A nanobody against a DUF1902 domain-containing protein

The surface this nanobody covered was a largely helical stretch of its target, a DUF1902 domain-containing protein, where hydrophobic side chains lay among acidic and basic ones. Nothing was measured at the bench: every structure was predicted, and every effect was judged from a computed score for the interface.

The target sequence: MKRTFFVRAIWDDEVNRYYSESDISGLAIETDTLDEFEEVLNDVAAELVFANHISREDIASIPLKDLVPTIVWQRPVERAA

The starting nanobody: EVQLVESGGGLVQPGGSLRLSCTASGMISKIVLIGWYRQAPGNQRELAATILGLTFTNYADSVKGRFTISRDKNTVYLQMNSLKPEDTAVYYCHLAQVDDDGEENHYWGQGTQVTVSS

A model of the two together, with the target as the first chain:
């Protein structure tokens, strides 16, 4: 079972927004700031992992401590104004 | 450190409905497994329904299609429809979470009686 997932925030110079790149299926975040990005990420990432990356069989056979995903999020250095 | 308060049990006729509530308080992790177990006299405690996080639900075959578990913040609900005498039991709220040290901790409510009888 996949337990470690990666999330990056990528700055889009054309629209001046951050968008997400991730191996979490269904994750799509777009925000004006990294603070907003991190807030949305913290709200949704685990639920998407549960919905898209674990099965009913995993719940029955795997302890909770091993079902909790590790989300690798390195907050990028904010761009200079 | 986690406290669970159950409500909503009672006496109901076969075919009726009840809604159980369980409110968790204390130091609750972002990711928790919350559920309802039930125990009829002379039987072992058995799983009825669980919810992992906010939306990932699992049900015992005996209640599937009749019971619905849902969660709003730290309150978990069990909507029980089409109740049968076989559903008569004490229903216990259960919470499992992983603490900062990586240890899995389990908490139980006091139980609420559900009786389905004519």
């Amino acid at each position: 079972m996949k337990r470690t997932f990666f999330v990056r925030a990528i700055w889009d110079d054309e629209v001046n927004r951050y968008y997400s790149e991730s191996d979490i299926s269904g994750l799509a975040i777009e925000t004006d700031t990294l603070d907003e990005f991190e807030e949305v990420l913290n709200d949704v990432a685990a639920e998407l992992v549960f919905a898209n990356h674990i099965s009913r069989e995993d719940i029955a056979s795997i302890p909770l401590k091993d079902l909790v995903p590790t989300i690798v999020w390195q907050r990028p250095v904010e761009r200079a104004a | 450190e986690v406290q669970l308060v159950e409500s909503g049990g009672g006496l109901v006729q076969p075919g009726g409905s009840l809604r159980l509530s369980c409110t968790a308080s204390g130091m609750i992790s972002k990711i928790v497994l919350i559920g309802w177990y039930r125990q009829a006299p002379g039987n072992q405690r058995e799983l009825a329904a669980t919810i992992l996080g906010l939306t990932f639900t699992n049900y015992a075959d005996s209640v599937k299609g009749r019971f619905t578990i849902s969660r709003d913040k730290n309150t978990v609900y069990l909507q029980m429809n089409s109740l049968k005498p076989e559903d008569t039991a004490v229903y216990y709220c259960h919470l499992a979470q992983v603490d900062d040290d990586g240890e899995e901790n389990h908490y139980w409510g006091q139980g609420t009686q559900v009786t389905v009888s004519s």

Residues were numbered sequentially along each chain, without antibody-specific conventions. All swaps were in the binder, and each mutant was built from and compared with the working design, the best one up to that point.

Mutant 1. We began in CDR2 with G53→A + L54→N. G53 had only grazed target E47 and F50, while L54 had leaned on E47 and hydrogen-bonded to it through the backbone. The pair was predicted to impair binding, and the model could not place the nanobody reliably. Lost glycine flexibility or lost leucine packing could have been responsible.

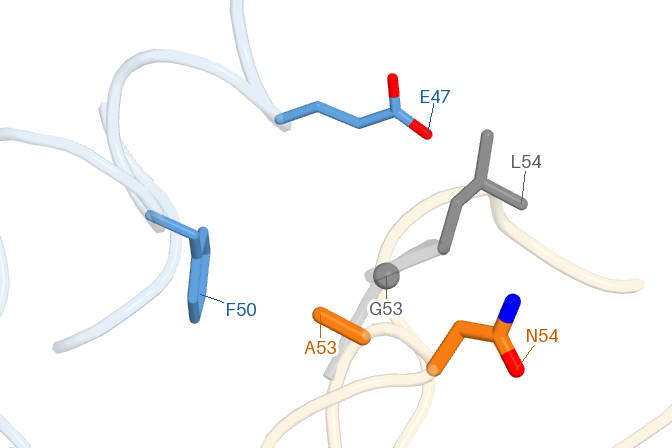
G53→A + L54→N near target E47 and F50, with old side chains in gray, new ones in orange and target residues in blue, as in all the close-ups. Only one of the repeated predictions is pictured each time, with dashes for its possible hydrogen bonds; the description keeps to bonds found in a majority of the models.

Mutant 2. F56→W enlarged a CDR2 ring that had rested against target F50, I54, S55, R56 and I59. The mutant was less likely to bind, by the model. No dependable complex emerged, perhaps because the indole was too bulky for the site.

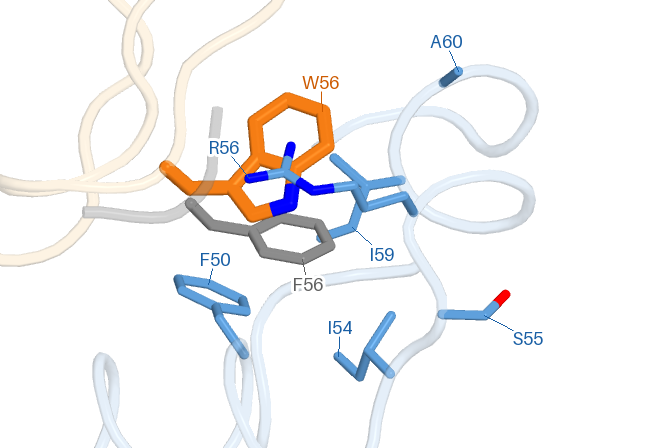
F56→W beside target F50, I54, S55, R56, I59 and A60.

Mutant 3. F56→V replaced that same ring, with its contacts from target F50 to I59, by a small branched side chain. Predicted affinity increased, and this became the working design. Valine sat against target F50 and A51. Binder I31 traded target A46 for L64, and binder N58 eased away from target R56. A compact hydrophobic group apparently fitted better here, despite touching fewer residues.

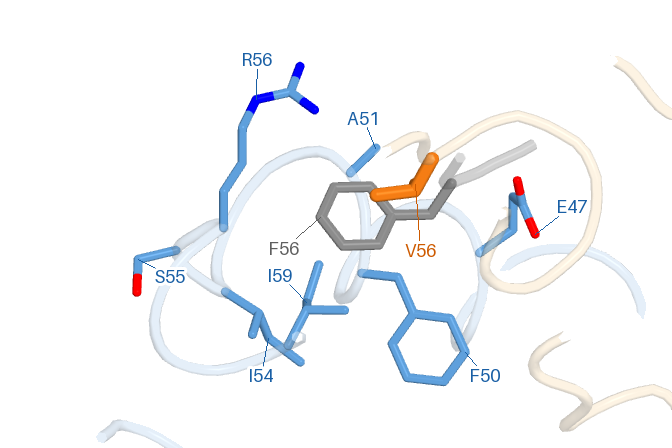
F56→V beside target E47, F50, A51, I54, S55, R56 and I59.

Mutant 4. K30→E + T57→D introduced two acids. K30, in CDR1, had formed a salt bridge with target D43, and T57, in CDR2, a backbone hydrogen bond with target R56. The result was inferior by the score. Both links vanished, with E30 just brushing target N42. Binder N58 gained a hydrogen bond to target R56, but binder K64 came close to that like charge. Turning the partner of D43 negative was a plausible cost, though it was not tested alone.

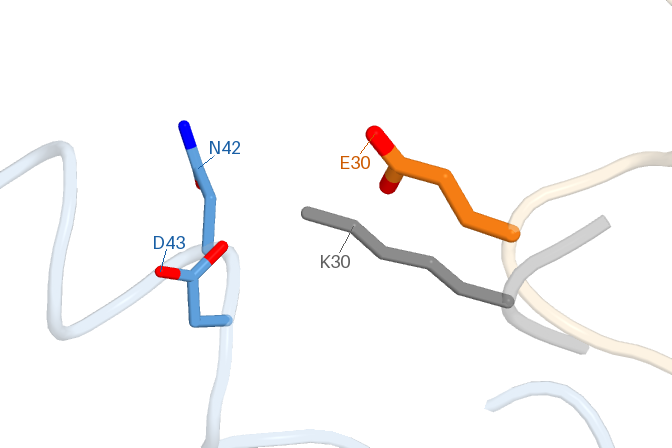
K30→E near target N42 and D43.

Mutant 5. V56→N + G102→A + E104→D spanned CDR2 and CDR3. V56 had touched target F50 and A51, G102 had skimmed K65, and E104 had lain against L64 and K65, hydrogen-bonding to their backbone. This was a poorer predicted binder. A102 and D104 kept their predecessors' contacts, whereas N56 exchanged packing for hydrogen bonds to the backbone of target F50 and I54. That pointed to lost hydrophobic contact at binder position 56, without proving it.

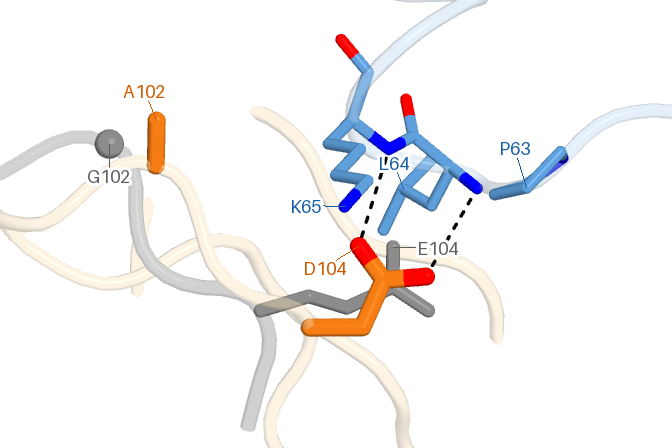
E104→D + G102→A beside target P63, L64 and K65.

Mutant 6. I31→M changed a CDR1 residue that had been in contact with target F50 and L64. Predicted affinity decreased. Methionine kept F50, left L64 and reached A46, V68 and P69 on the target. The wider reach did not help, possibly because a flexible chain filled the space less snugly than branched isoleucine.

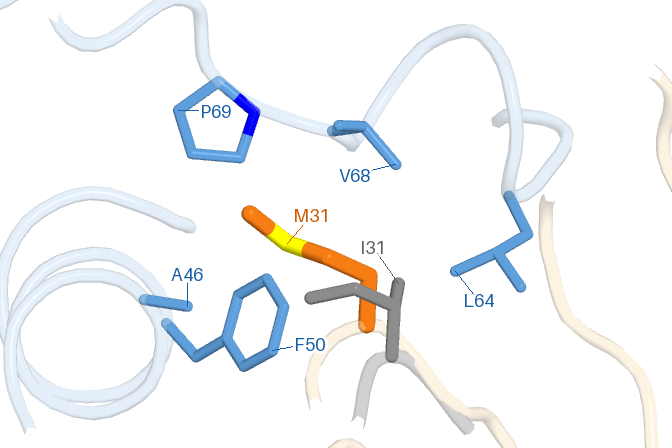
I31→M among target A46, F50, L64, V68 and P69.

Mutant 7. Q97→V + G102→D + E104→V all lay in CDR3. Q97 and G102 had been marginal neighbours of target L64 and K65, respectively, while E104 had bonded to the backbone of both. The model rated binding much less likely and gave no trustworthy arrangement of the chains. Valine's side chain could not supply the glutamate's hydrogen bonds, which was one likely contribution.

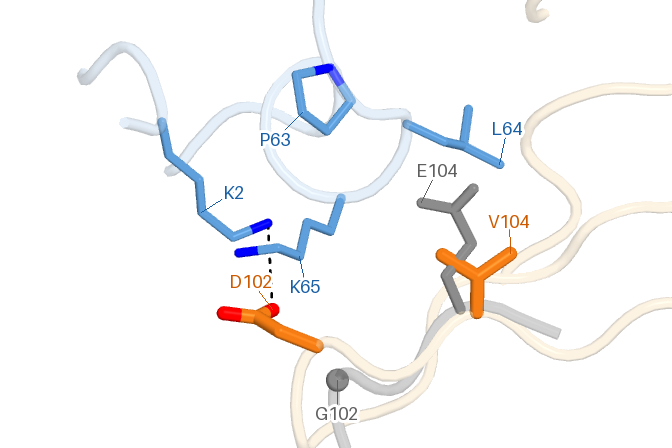
E104→V + G102→D with target K2, P63, L64 and K65.

Mutant 8. Q97→L put a hydrophobic residue where glutamine had only brushed target L64. Predicted binding was essentially unchanged, and the working design stayed as it was. Leucine remained just as peripheral, seemingly adding little, while binder I31 shifted from target L64 to A46.

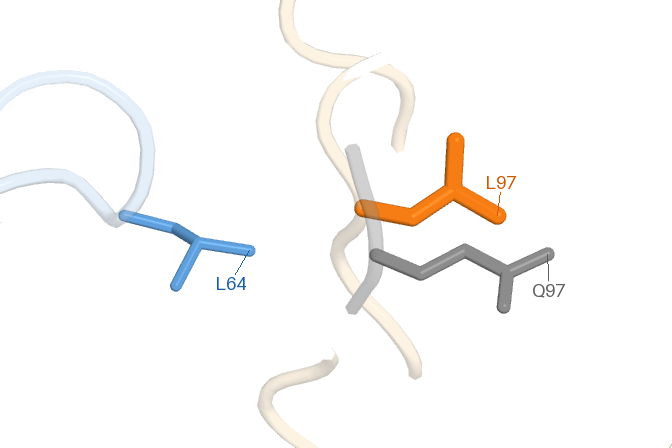
Q97→L near target L64.

Mutant 9. L52→M altered a CDR2 leucine seated against target F50 and I59. The swap was predicted to impair binding. Methionine touched the same two residues, so the contacts did not explain the drop; leucine's branched shape may simply have fitted better.

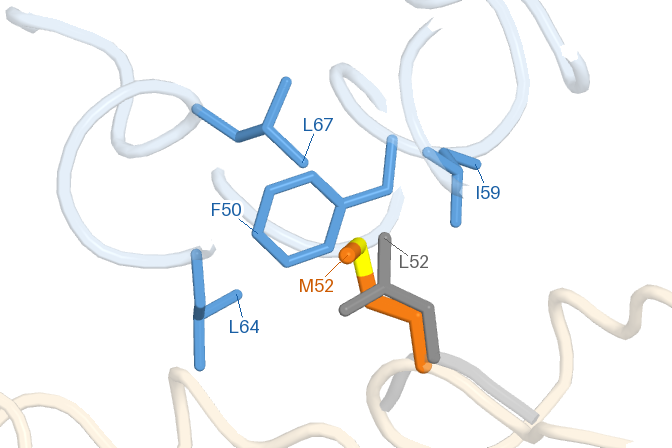
L52→M among target F50, I59, L64 and L67.

Mutant 10. In T57→D + A96→V + E104→M, the old residues had provided a backbone hydrogen bond to target R56, a faint touch on L64, and hydrogen bonds to the backbone of L64 and K65, respectively. Predicted affinity fell sharply, and the binding geometry became uncertain. As in mutant 7, binder position 104 had lost its carboxylate, but the other swaps could also have contributed.

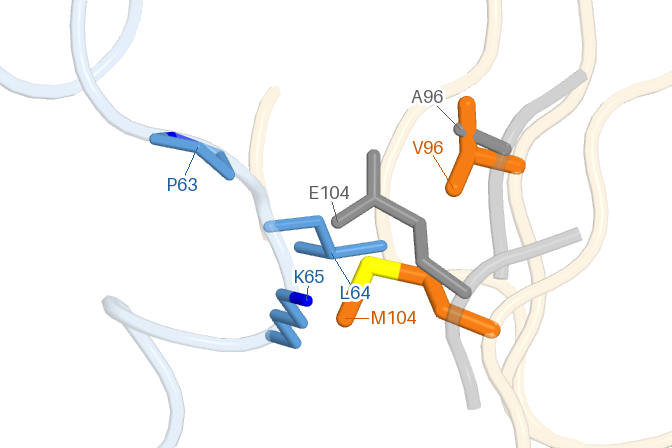
E104→M + A96→V laid onto the earlier design's pose, with target P63, L64 and K65.

Mutant 11. I31→N + L52→N + L54→A replaced three aliphatic residues. I31 had met target F50 and L64, L52 had met F50 and I59, and L54 had made a backbone hydrogen bond to E47. The mutant was far inferior by the score. The model found no convincing placement, probably because too little nonpolar surface remained to cover the patch around target F50.

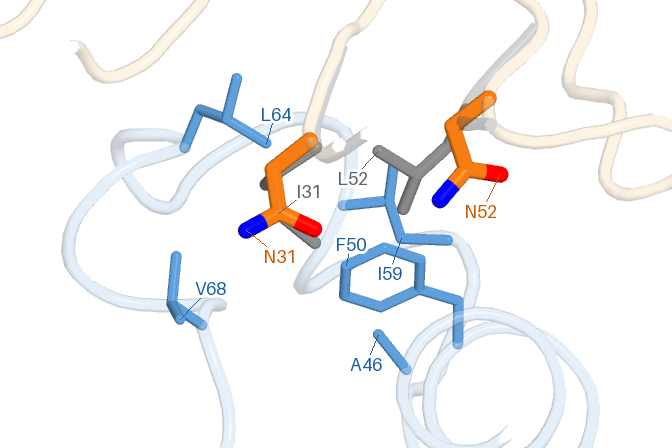
L52→N + I31→N laid onto the earlier design's pose, with target A46, F50, I59, L64 and V68.

Mutant 12. L52→Q + T55→N placed two amides in CDR2. L52 had rested on target F50 and I59, and T55 had held E47 through both backbone and side chain. This was a much poorer predicted binder, with no reliable complex to inspect. A polar group facing the hydrophobic patch, a disturbed grip on E47, or both could have explained it.

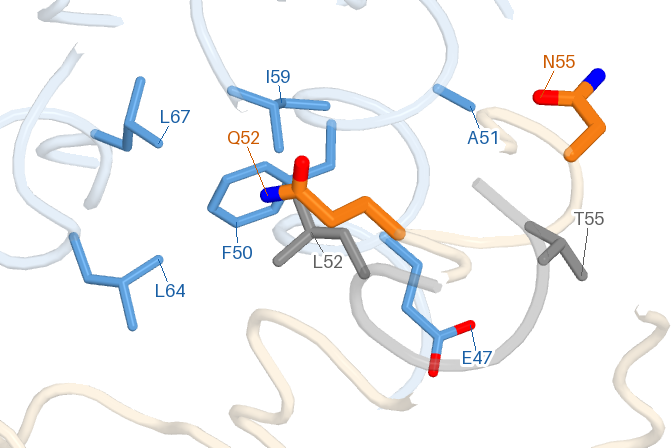
L52→Q + T55→N with target E47, F50, A51, I59, L64 and L67.

Mutant 13. N58→D added a charge to a CDR2 position only loosely touching target R56 and A60. The score was about level, and the swap was not kept. Aspartate did form a salt bridge with R56, but such a pair may have gained little over its interactions with water.

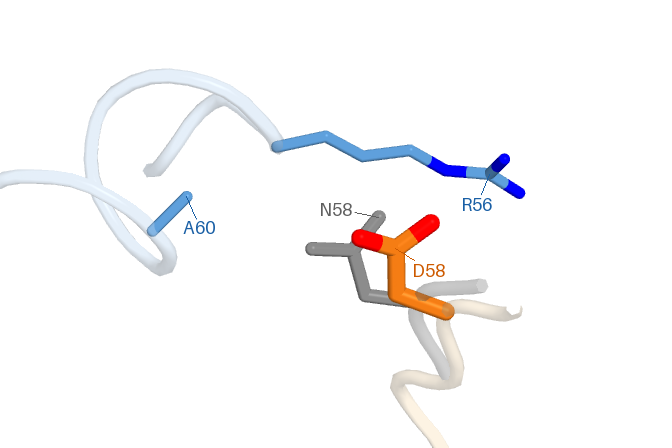
N58→D near target R56 and A60.

Mutant 14. L33→A + T57→N changed the CDR1 leucine lying against target L64 and the CDR2 threonine whose backbone bonded to target R56. Binding became far less likely, by the model, which could no longer settle on a position for the nanobody. Trimming leucine may have left L64 uncovered, although T57→N could not be ruled out.

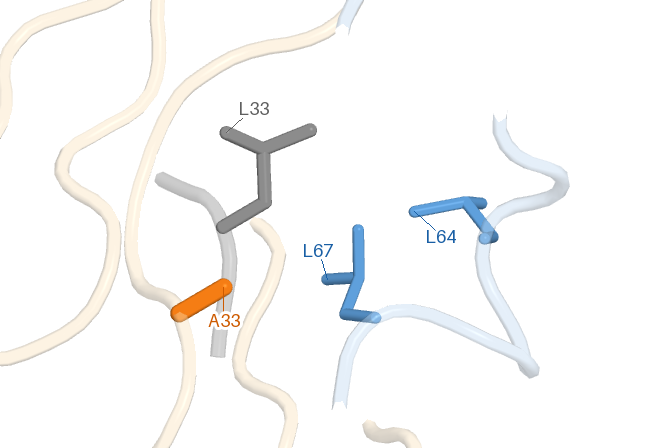
L33→A near target L64 and L67.

Mutant 15. N58→Y + H106→N came next. N58 had been at the fringe of target R56 and A60, and H106, in CDR3, had made no lasting contact. The pair was superior by the score and became the working design. Tyrosine lay across target R56, I59 and A60, and binder framework residue L47 now reached A60 too. N106 stayed off the target, so the ring's added coverage was the likelier cause, though neither swap was tested alone.

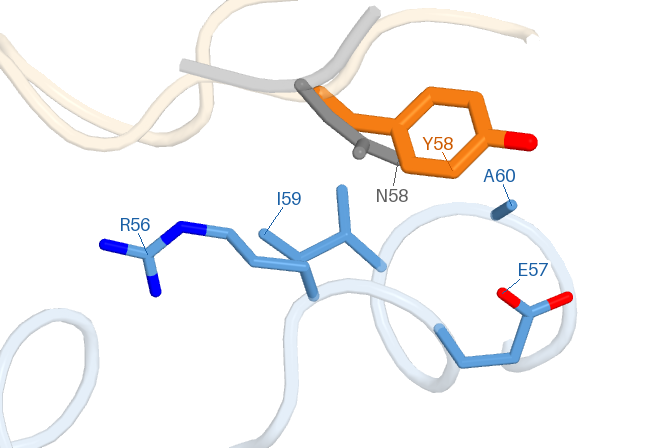
N58→Y beside target R56, E57, I59 and A60.

Mutant 16. Q97→L was tried on this new background, where glutamine still only skimmed target L64. This time predicted affinity decreased steeply. Leucine itself hardly engaged L64, but its surroundings rearranged. Binder V32 gained target L64 and V68, and binder L52 gained I54, while binder I31, L47 and V98 lost target F50, A60 and L64, respectively. The effect seemed indirect and dependent on the rest of the nanobody.

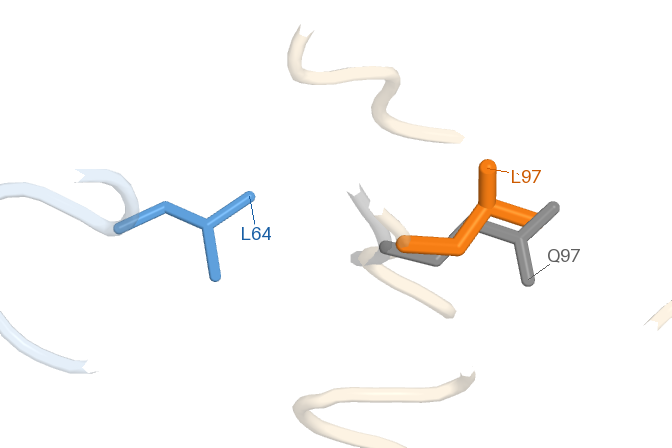
Q97→L next to target L64.

Mutant 17. L33→Y + Y58→N + V98→I touched all three CDRs. L33 had contacted target L64, Y58 had covered R56, I59 and A60, and V98 had met L64 and K65. Together they were predicted to impair binding severely. Y33 and I98 kept the same partners, but N58 retained only R56, and binder L47 and L54 lost their packing against target A60 and E47, respectively. Removing the tyrosine probably mattered, and crowding near L64 may have added to it.

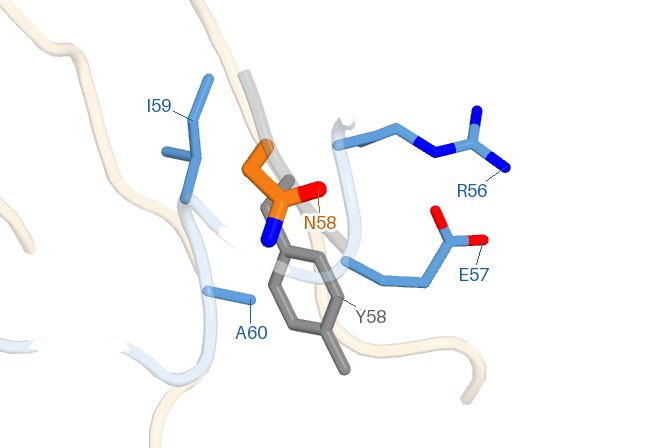
Y58→N beside target R56, E57, I59 and A60.

Mutant 18. V32→S + I34→M + Q97→L combined two CDR1 swaps with one in CDR3. V32 and Q97 had scarcely touched target L64, and I34 had made no consistent contact. This was a better predicted binder and became the working design. The new residues stayed equally peripheral. Elsewhere, binder K30 gained a hydrogen bond to the backbone of target D43, and binder L52 and E104 reached target L67 and P63, respectively, while binder I31 lost target F50 and binder L54 stopped leaning on E47. Compared with mutant 16, the CDR1 swaps apparently let the loops accommodate L97, though their separate roles were unresolved.

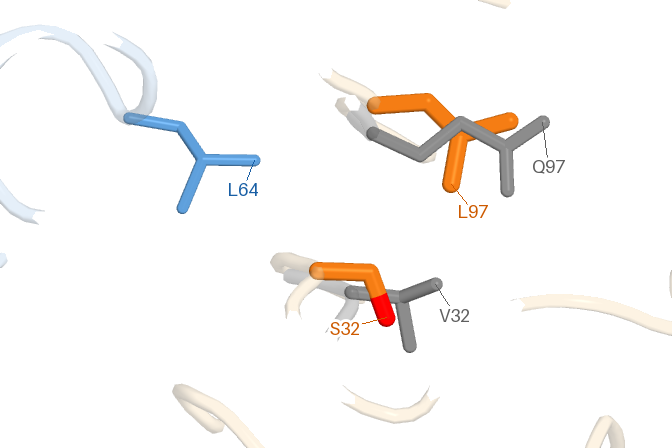
V32→S + Q97→L near target L64.

Mutant 19. L54→I moved a side-chain branch in a CDR2 residue whose backbone had bonded to target E47. The mutant was markedly inferior by the score. That bond survived, but binder T55 lost its own backbone bond to E47 and binder L52 lost target L67. New contacts from binder V56 to target I59 and binder T57 to target R56 did not compensate. Branching closer to the backbone may have distorted the loop.

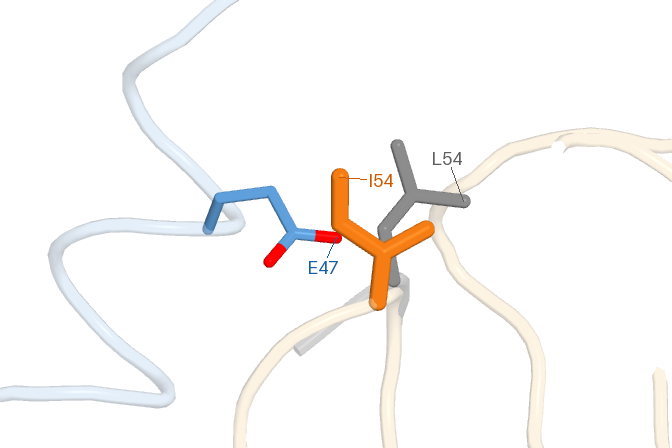
L54→I beside target E47.

The best design overall was mutant 18, carrying V32→S + I34→M + F56→V + N58→Y + Q97→L + H106→N. It was a far better predicted binder than the start, with a confidently modelled interface.

Its sequence: EVQLVESGGGLVQPGGSLRLSCTASGMISKISLMGWYRQAPGNQRELAATILGLTVTYYADSVKGRFTISRDKNTVYLQMNSLKPEDTAVYYCHLALVDDDGEENNYWGQGTQVTVSS

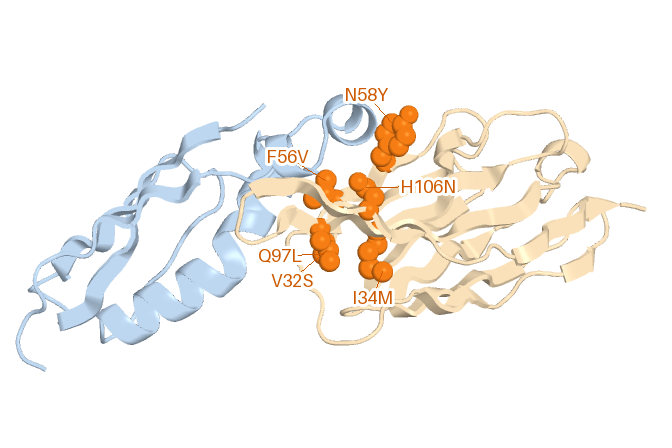
The final complex, with the target in pale blue, the binder in pale orange and side chains that differ from the start as orange spheres.

What did this target want from a binder? The predictions favored branched aliphatic side chains over its hydrophobic surface: binder I31 against target A46 and V68, L52 against F50, I59 and L67, and a compact V56 against F50 and A51. Binder L33, A96 and V98 gathered around target L64. An aromatic Y58 across target R56, I59 and A60 looked more useful than a salt bridge there.

The favored designs also kept three polar anchors. Binder K30 paired its positive charge with target D43, binder L54 and T55 hydrogen-bonded to target E47, and the acidic binder E104 held the backbone of target L64 and K65. The evidence for K30, T55 and E104 came from contacts and combined swaps, so their individual worth remained uncertain.

In the binder, the predictions argued against large rings at 56, methionine at 31 or 52, and isoleucine at 54. Less directly, they disfavored polar replacements at 31, 52 and 56, loss of the acid at 104, and replacing L33 or T57. Leucine at 97 was favored only alongside S32 and M34, a reminder that a residue at the edge of the interface had to be judged together with its neighbours.